Edits to a nanobody against a Flavobacteriaceae glycoside hydrolase

A site built largely from loops, with aromatic rings set among charged and hydroxyl-bearing side chains, asks a binder to cover nonpolar surface without leaving polar groups stripped of water and unpaired. The target here is a glycoside hydrolase from Flavobacteriaceae, possibly a single domain of it, and the binder is a nanobody. All structures and changes in binding described below are computed predictions, and none has been measured.

Target sequence: MKRTLFCIFFSVLILSCSSSKKVVSSNKSITKADKIVANALRYKGVKYKFGGTTRRGMDCSGVIYVAFGQENFSLPRVSRDMAKKGTKISLKKAQKGDLLFFKTDKNSRRINHVGLIVSTKKGQIRFIHSTTSRGVIISSLSEKYWYKSYVKATKVL

Starting nanobody: QVQLQESGGGLVQAGGSLRLSCAASGRTSSISATGWFRQAPGKEREFVAAVDWNDGSTYNADSVKGRFTISRDNAKNTVSLQMNSLKPEDTAVYYCAAMVTIDGPGPYDEYWGQGTQVTVSS

Predicted complex (target, then binder):
Amino acid sequence: MKRTLFCIFFSVLILSCSSSKKVVSSNKSITKADKIVANALRYKGVKYKFGGTTRRGMDCSGVIYVAFGQENFSLPRVSRDMAKKGTKISLKKAQKGDLLFFKTDKNSRRINHVGLIVSTKKGQIRFIHSTTSRGVIISSLSEKYWYKSYVKATKVL
Amino acid sequence: QVQLQESGGGLVQAGGSLRLSCAASGRTSSISATGWFRQAPGKEREFVAAVDWNDGSTYNADSVKGRFTISRDNAKNTVSLQMNSLKPEDTAVYYCAAMVTIDGPGPYDEYWGQGTQVTVSS
């Protein structure tokens, strides 16, 4: 007579859930693409400024120009000239450090905007760019405005 | 669409002065900034100076600070670059550029002139 309450001590074996590592420690240093993307990400939130290349303001090609320049990689300063450099690639092959070019004026056929790919995780292409309304932000190529404006991607590294 | 036409380039001796002009035509009510870039032979195009059309503020590249002054004539949609104390390294093609506001989540368009040659002899 008497029910004994059995308390099961559940020992939680914390499985080391290593998140997928972007960095493989195989004597590879952090890549030039990793450094350039890190440089660009430091400008997140900087206001838009035409011709700007500093924390006082940056235009779309300005943020990318500076990010590459900090790694001694010289790109053209103007987005339509940047678009003529490197190798055109498909979006399936796009990687961190590749460039995206856009045509955002419906009345023009000219490239007028550029972004730097910062992530392709789970097939979502995310890019950093300077916008006139929100300054330096990260956007997704899956957003309707950006995928409709998309022209081409290039690999410059 | 916006059209930009530069004028005032030429040959000048070191220490001299030139005044560049950029006349804007077309849909000029959409312009929010105008500026100057330059490209020396074998070099990438670089920023020189700009004026904001909304608040009138100006800003210059460090390399031309104190020597170049940008100004805007609101009534004529004209932007000028006064270049004083010219040096041989100022030799370049000078391009006028305009930032044009367009509809959408913060994009812009840019328009460029054909360029005007400035040559500074020593």

Numbering is sequential along each chain and follows no antibody scheme. At the start, binder Ala33, Phe37, Ala97 and Met99 gather around target Phe50, while binder Tyr59 lies against target Lys49. The nanobody's third binding loop, CDR3, also reaches target Tyr48, Thr104, Asp105, Asn112, Thr132 and Tyr145. Each mutant is made from, and compared with, the best design so far, called the working design.

(1) Y59V gives a better predicted binder and is carried forward. In CDR2, valine keeps the contact with target Lys49 but gives up the tyrosine's hydrogen bond to the backbone of target Phe50. In the binder's framework, Phe37 gains contact with target Val78, and Glu44 forms a salt bridge with target Lys85, though it also nears the like charge of target Asp81. The smaller side chain may let the nanobody settle into a more favorable position.

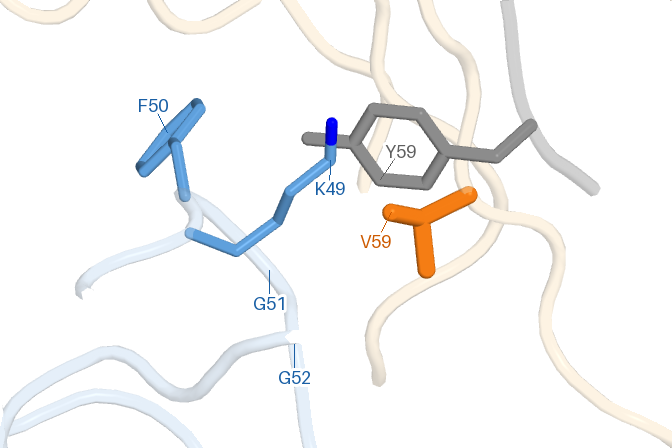
Y59V beside target Lys49, Phe50 and Gly51, with the old side chain in gray, the new one in orange and target residues in blue. Here and below, any dashes link polar atoms that lie close in one sampled model; a bond that most other predictions lack is treated as absent in the text.

(2) With G104R, computed binding goes down. The CDR3 glycine has no stable contact with the target, and arginine only grazes target Ser133, while neighboring binder Pro105 loses its contact with target Tyr145. Glycine may matter here for the loop shapes it allows.

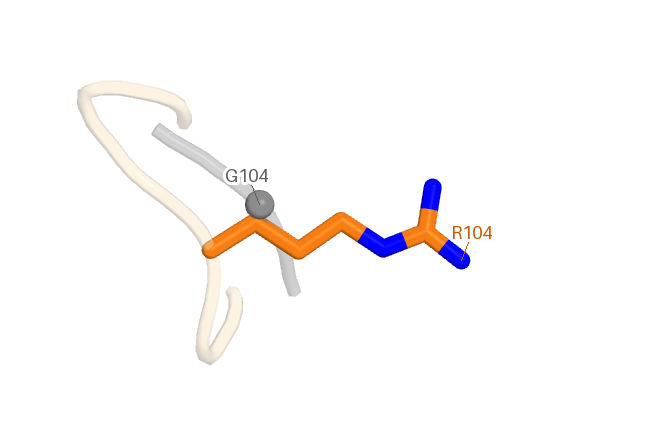
G104R, with no target residue near enough to be drawn.

(3) S57R/Y108L is predicted to be very harmful. In the working design, Ser57 of CDR2 hydrogen-bonds to target Lys49, and Tyr108 of CDR3 rests against target Tyr48 and Thr132. The mutant cannot be placed reliably on the target, so its contacts are unknown. A positive charge beside the lysine and the loss of an aromatic ring are both plausible causes.

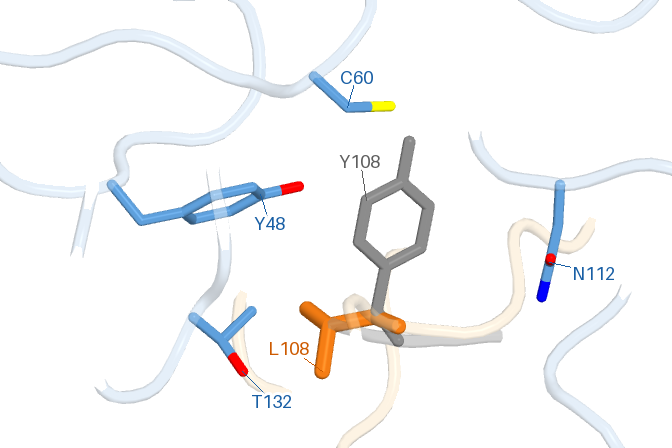
Y108L with target Tyr48, Cys60, Asn112 and Thr132.

(4) G35Y/D55W makes a far poorer predicted binder. Before the edits, Gly35 in CDR1 lightly touches target Phe50, and Asp55 in CDR2 just reaches target Lys49. No dependable bound arrangement emerges afterward. Tyrosine could crowd the space around the phenylalanine, and tryptophan removes a negative charge near the lysine, but their effects cannot be separated.

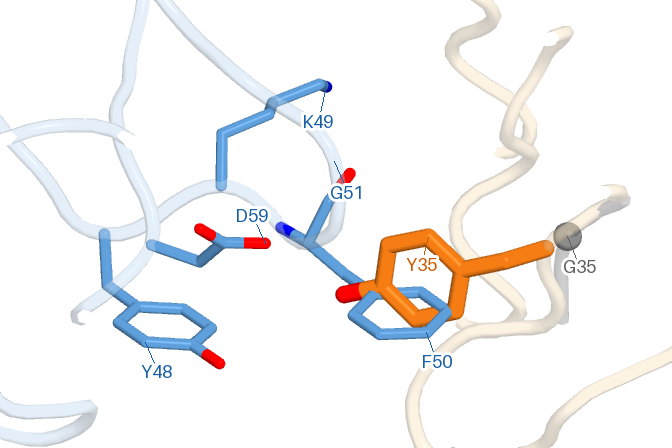
G35Y, with the mutant laid onto the earlier design's pose, near target Tyr48, Lys49 and Phe50.

(5) Computed binding falls sharply with A33W/V59K. The edits replace binder Ala33, a CDR1 residue set against target Phe50, and binder Val59, which leans on target Lys49. How the mutant would sit is uncertain. Tryptophan may be too large for the alanine's place, and the new lysine may be repelled by the target's own.

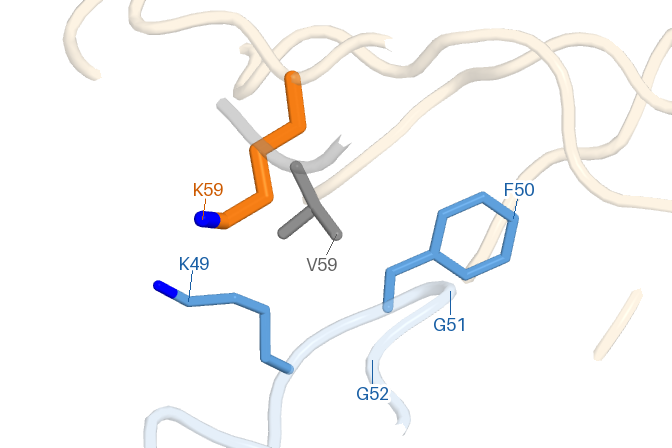
V59K with target Lys49, Phe50, Gly51 and Gly52.

(6) V59Y/A97G is a much poorer predicted binder. The restored tyrosine again hydrogen-bonds to the backbone of target Phe50, and position 97, at the base of CDR3, only brushes that residue as either alanine or glycine. Binder Ala50 loses contact with target Phe50, and binder Ser57 loses its bond to target Lys49. Yet new hydrogen bonds form to target Cys60 and Asn112, so the contacts do not readily explain a drop this large.

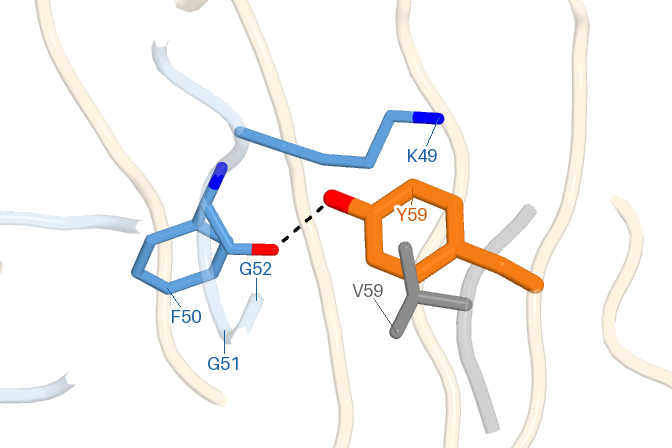
V59Y with target Lys49, Phe50, Gly51 and Gly52.

(7) The pair T34L/G106L sends computed binding steeply down. In CDR1, position 34 loses a marginal contact with target Phe50. In CDR3, leucine lies against target His113, Thr131 and Trp146, but the glycine's backbone hydrogen bonds to target Thr132 and Tyr145 disappear, and binder Pro107 leaves target Thr104. Added nonpolar contact may be a poor exchange for a closely bonded backbone, although T34L could share the blame.

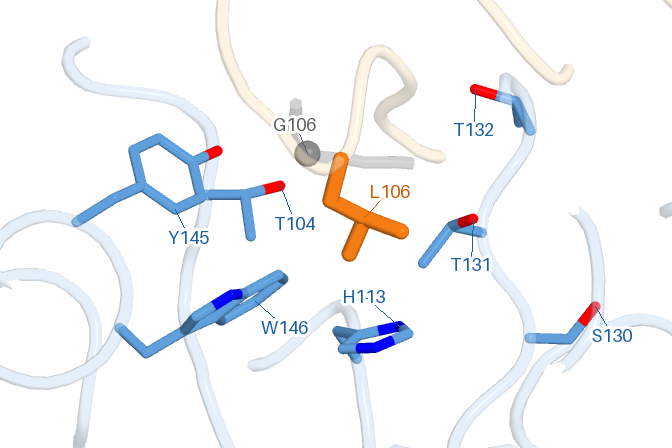
G106L among target His113, Thr131, Thr132, Tyr145 and Trp146.

(8) D109S is predicted to be helpful, and it joins the working design. The CDR3 aspartate sits against target Asp105, bringing two negative charges together. Serine keeps the contact and forms a hydrogen bond with that residue. The gain probably comes from replacing a repelling carboxylate with a small neutral donor.

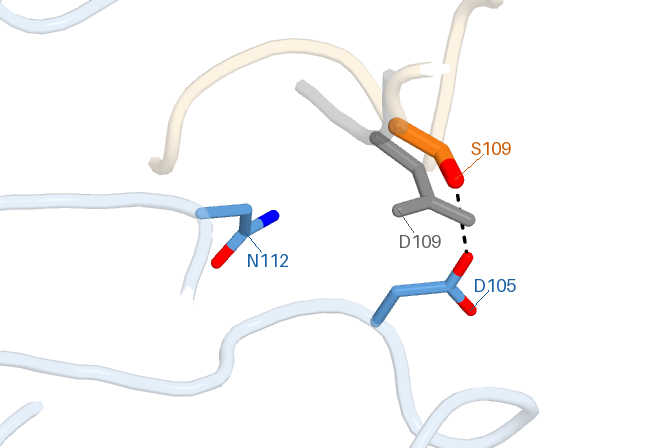
D109S with target Asp105 and Asn112.

(9) G104L lowers computed binding. The glycine skims target Tyr145, whereas leucine finds no lasting partner, and the backbone of binder Gly106 loses its hydrogen bond to that tyrosine. Both a charged and a nonpolar side chain at binder position 104 thus loosen a neighbor's contact with target Tyr145, suggesting that the loop relies on glycine's small size or backbone freedom.

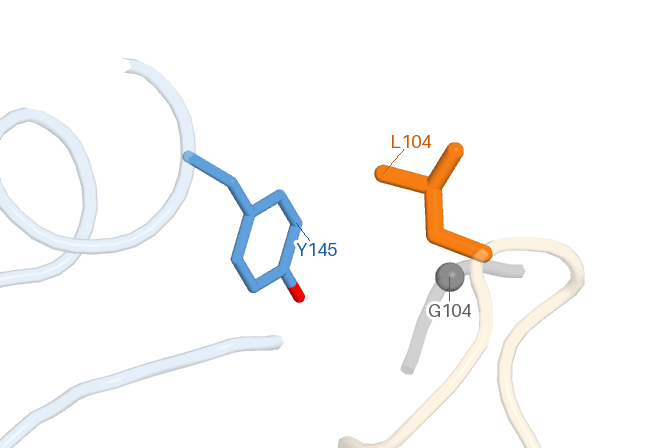
G104L with target Tyr145.

(10) D52N/Y108F yields a poorer predicted binder. Position 52 in CDR2 stays in faint contact with target Lys49. Phenylalanine keeps the tyrosine's contacts with target Tyr48 and Thr132, and its backbone bonds to target Asn112. The contacts show no clear loss, so the cause could be the missing charge near the lysine, the missing hydroxyl, or both.

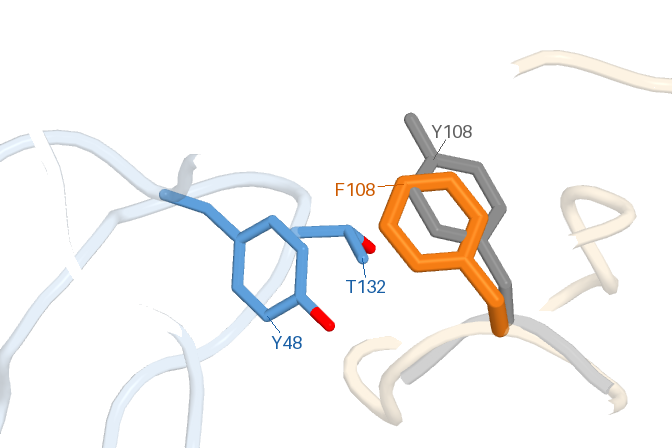
Y108F with target Tyr48 and Thr132.

(11) V59Y alone is predicted to be harmful. Tyrosine contacts target Lys49 and Phe50 and recovers its hydrogen bond to the latter's backbone. Target Phe50 gains binder Ala97 as a partner but loses binder Ala50. As in mutant 1, valine is favored despite making fewer direct contacts. The drop is smaller than in mutant 6, hinting that A97G adds harm there, though the working design has since changed.

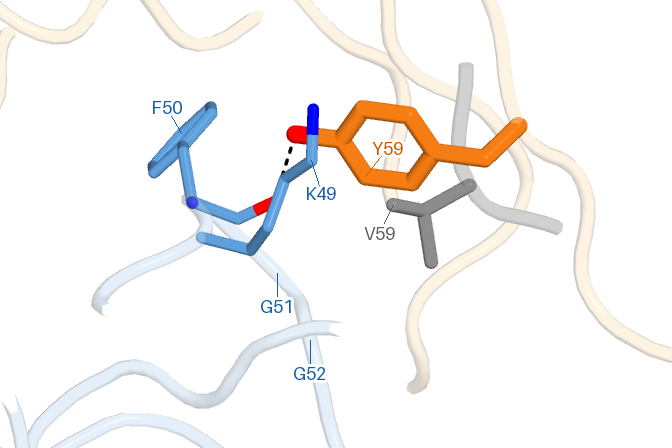
V59Y beside target Lys49, Phe50 and Gly51.

(12) Computed binding goes down with D52E. Glutamate retains the negative charge and the slight contact with target Lys49, and it also grazes target Phe50. These contacts do not explain the result, although the longer side chain may fit less well within CDR2.

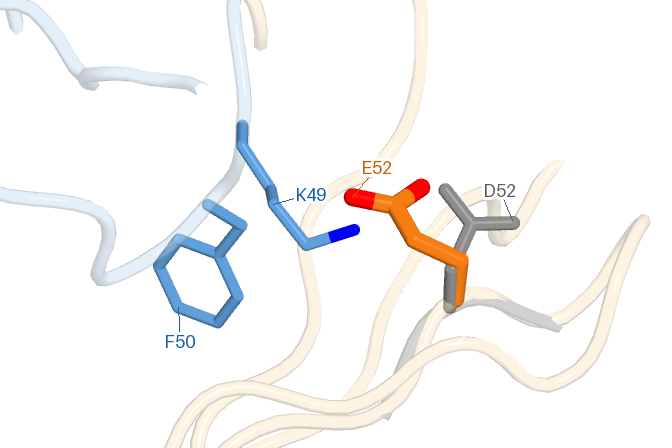
D52E with target Lys49 and Phe50.

(13) D52R is a far poorer predicted binder. Arginine makes no stable target contact, and binder Ser57 loses its hydrogen bond to target Lys49. A bulky positive group plausibly pushes that lysine away. Together with the glutamate and asparagine mutants, this suggests that both shortness and negative charge suit binder position 52.

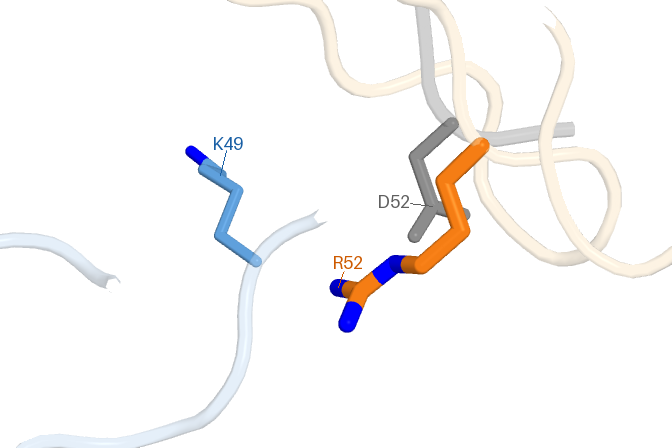
D52R with target Lys49.

(14) With M99Q/P107G, computed binding goes up, and both CDR3 edits are carried forward. Glutamine preserves the methionine's contact with target Phe50 while touching and hydrogen-bonding to target Tyr48. Glycine trades the proline's contacts with target Thr104, Asn112 and His113 for backbone hydrogen bonds to target Thr132 and Tyr145. Nearby, binder Gly106 gains a bond to target Thr104, and binder Tyr108 leaves target Tyr48 to lie against target Asn112 and bond to its backbone. Binder Ile102 and Ser109 lose some packing. The loop appears to profit from exchanging packing for hydrogen bonds, but neither edit can be credited alone.

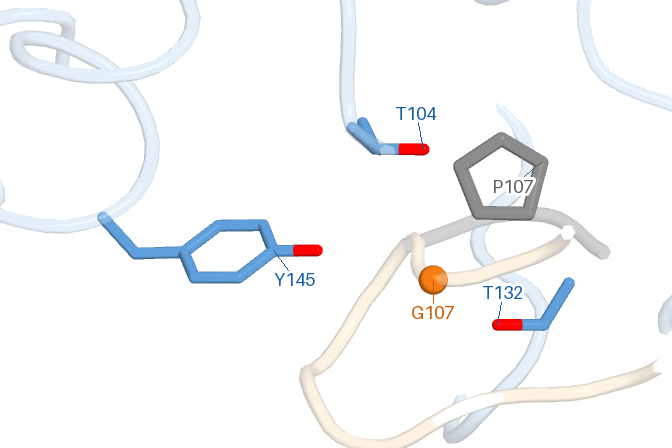
P107G, with the old binder laid onto the new pose, near target Thr104, Thr132 and Tyr145.

(15) S57T/P105K is predicted to be harmless but no improvement, so the working design stays unchanged. Threonine keeps the serine's hydrogen bond to target Lys49. In CDR3, lysine still lies against target Tyr145 but lacks the proline's backbone bonds to target Thr132 and Ser133. Binder Asp103 gains a bond to target Tyr145, binder Gly106 switches from target Thr104 and Tyr145 to Thr132, and binder Val59 parts from target Lys49. The gains and losses seem to cancel.

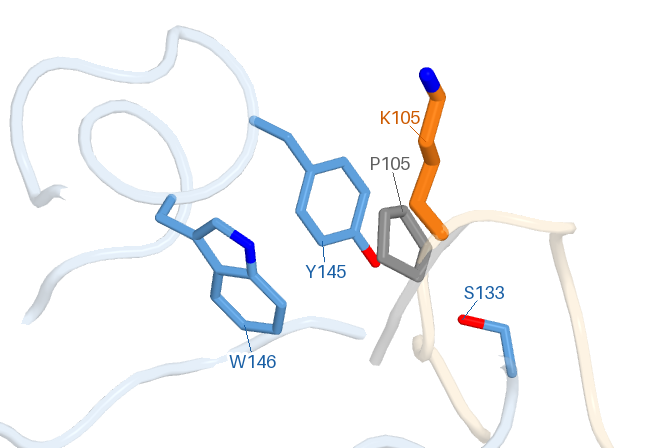
P105K with target Ser133, Tyr145 and Trp146.

(16) V59S/Y108F reduces computed binding. Serine only brushes target Lys49 and Phe50, whereas valine sits firmly against the lysine. Phenylalanine stays against target Asn112 and Thr132 but has no hydroxyl to bond to the asparagine's backbone. Either loss could account for the decline.

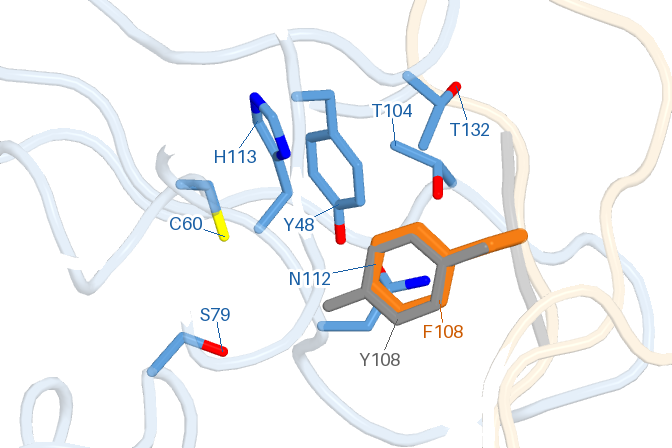
Y108F among target Tyr48, Asn112, His113 and Thr132.

The best design overall is mutant 14, which carries Y59V/M99Q/P107G/D109S. It is a far better predicted binder than the starting nanobody, and its interface is modelled with confidence.

Final sequence: QVQLQESGGGLVQAGGSLRLSCAASGRTSSISATGWFRQAPGKEREFVAAVDWNDGSTVNADSVKGRFTISRDNAKNTVSLQMNSLKPEDTAVYYCAAQVTIDGPGGYSEYWGQGTQVTVSS

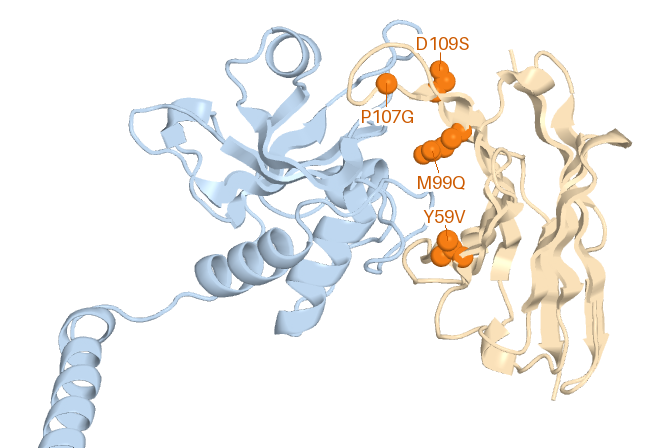
The whole final complex, with the target in pale blue, the binder in pale orange and the side chains that differ from the start as orange spheres.

The predictions favor a binder that surrounds target Phe50 with small side chains at Ala33 and Ala50, an aromatic ring at Phe37, and a residue such as Gln99 that can also bond to target Tyr48. Near target Lys49, they favor a short acid at binder position 52, a small hydroxyl-bearing residue at 57, and valine over tyrosine at 59. Binder Phe37 and Trp112 cover target Val78, while binder Glu44, Arg45 and Glu110 pair with target Lys85, Asp81 and Arg80, respectively, although no mutant tests these positions.

In CDR3, the predictions favor glycine at 104, 106 and 107, with the backbone from 105 to 107 bonding to target Thr104, Thr132, Ser133 and Tyr145. They also favor tyrosine at binder position 108 against target Asn112, and a neutral donor at binder position 109 facing target Asp105. Single edits argue against a large side chain at binder position 104, a longer or positive one at 52, and an acid at 109. Paired edits warn, less specifically, against bulk at binder positions 33, 35 and 106, positive charge at 57 or 59, and removal of the ring or hydroxyl at 108.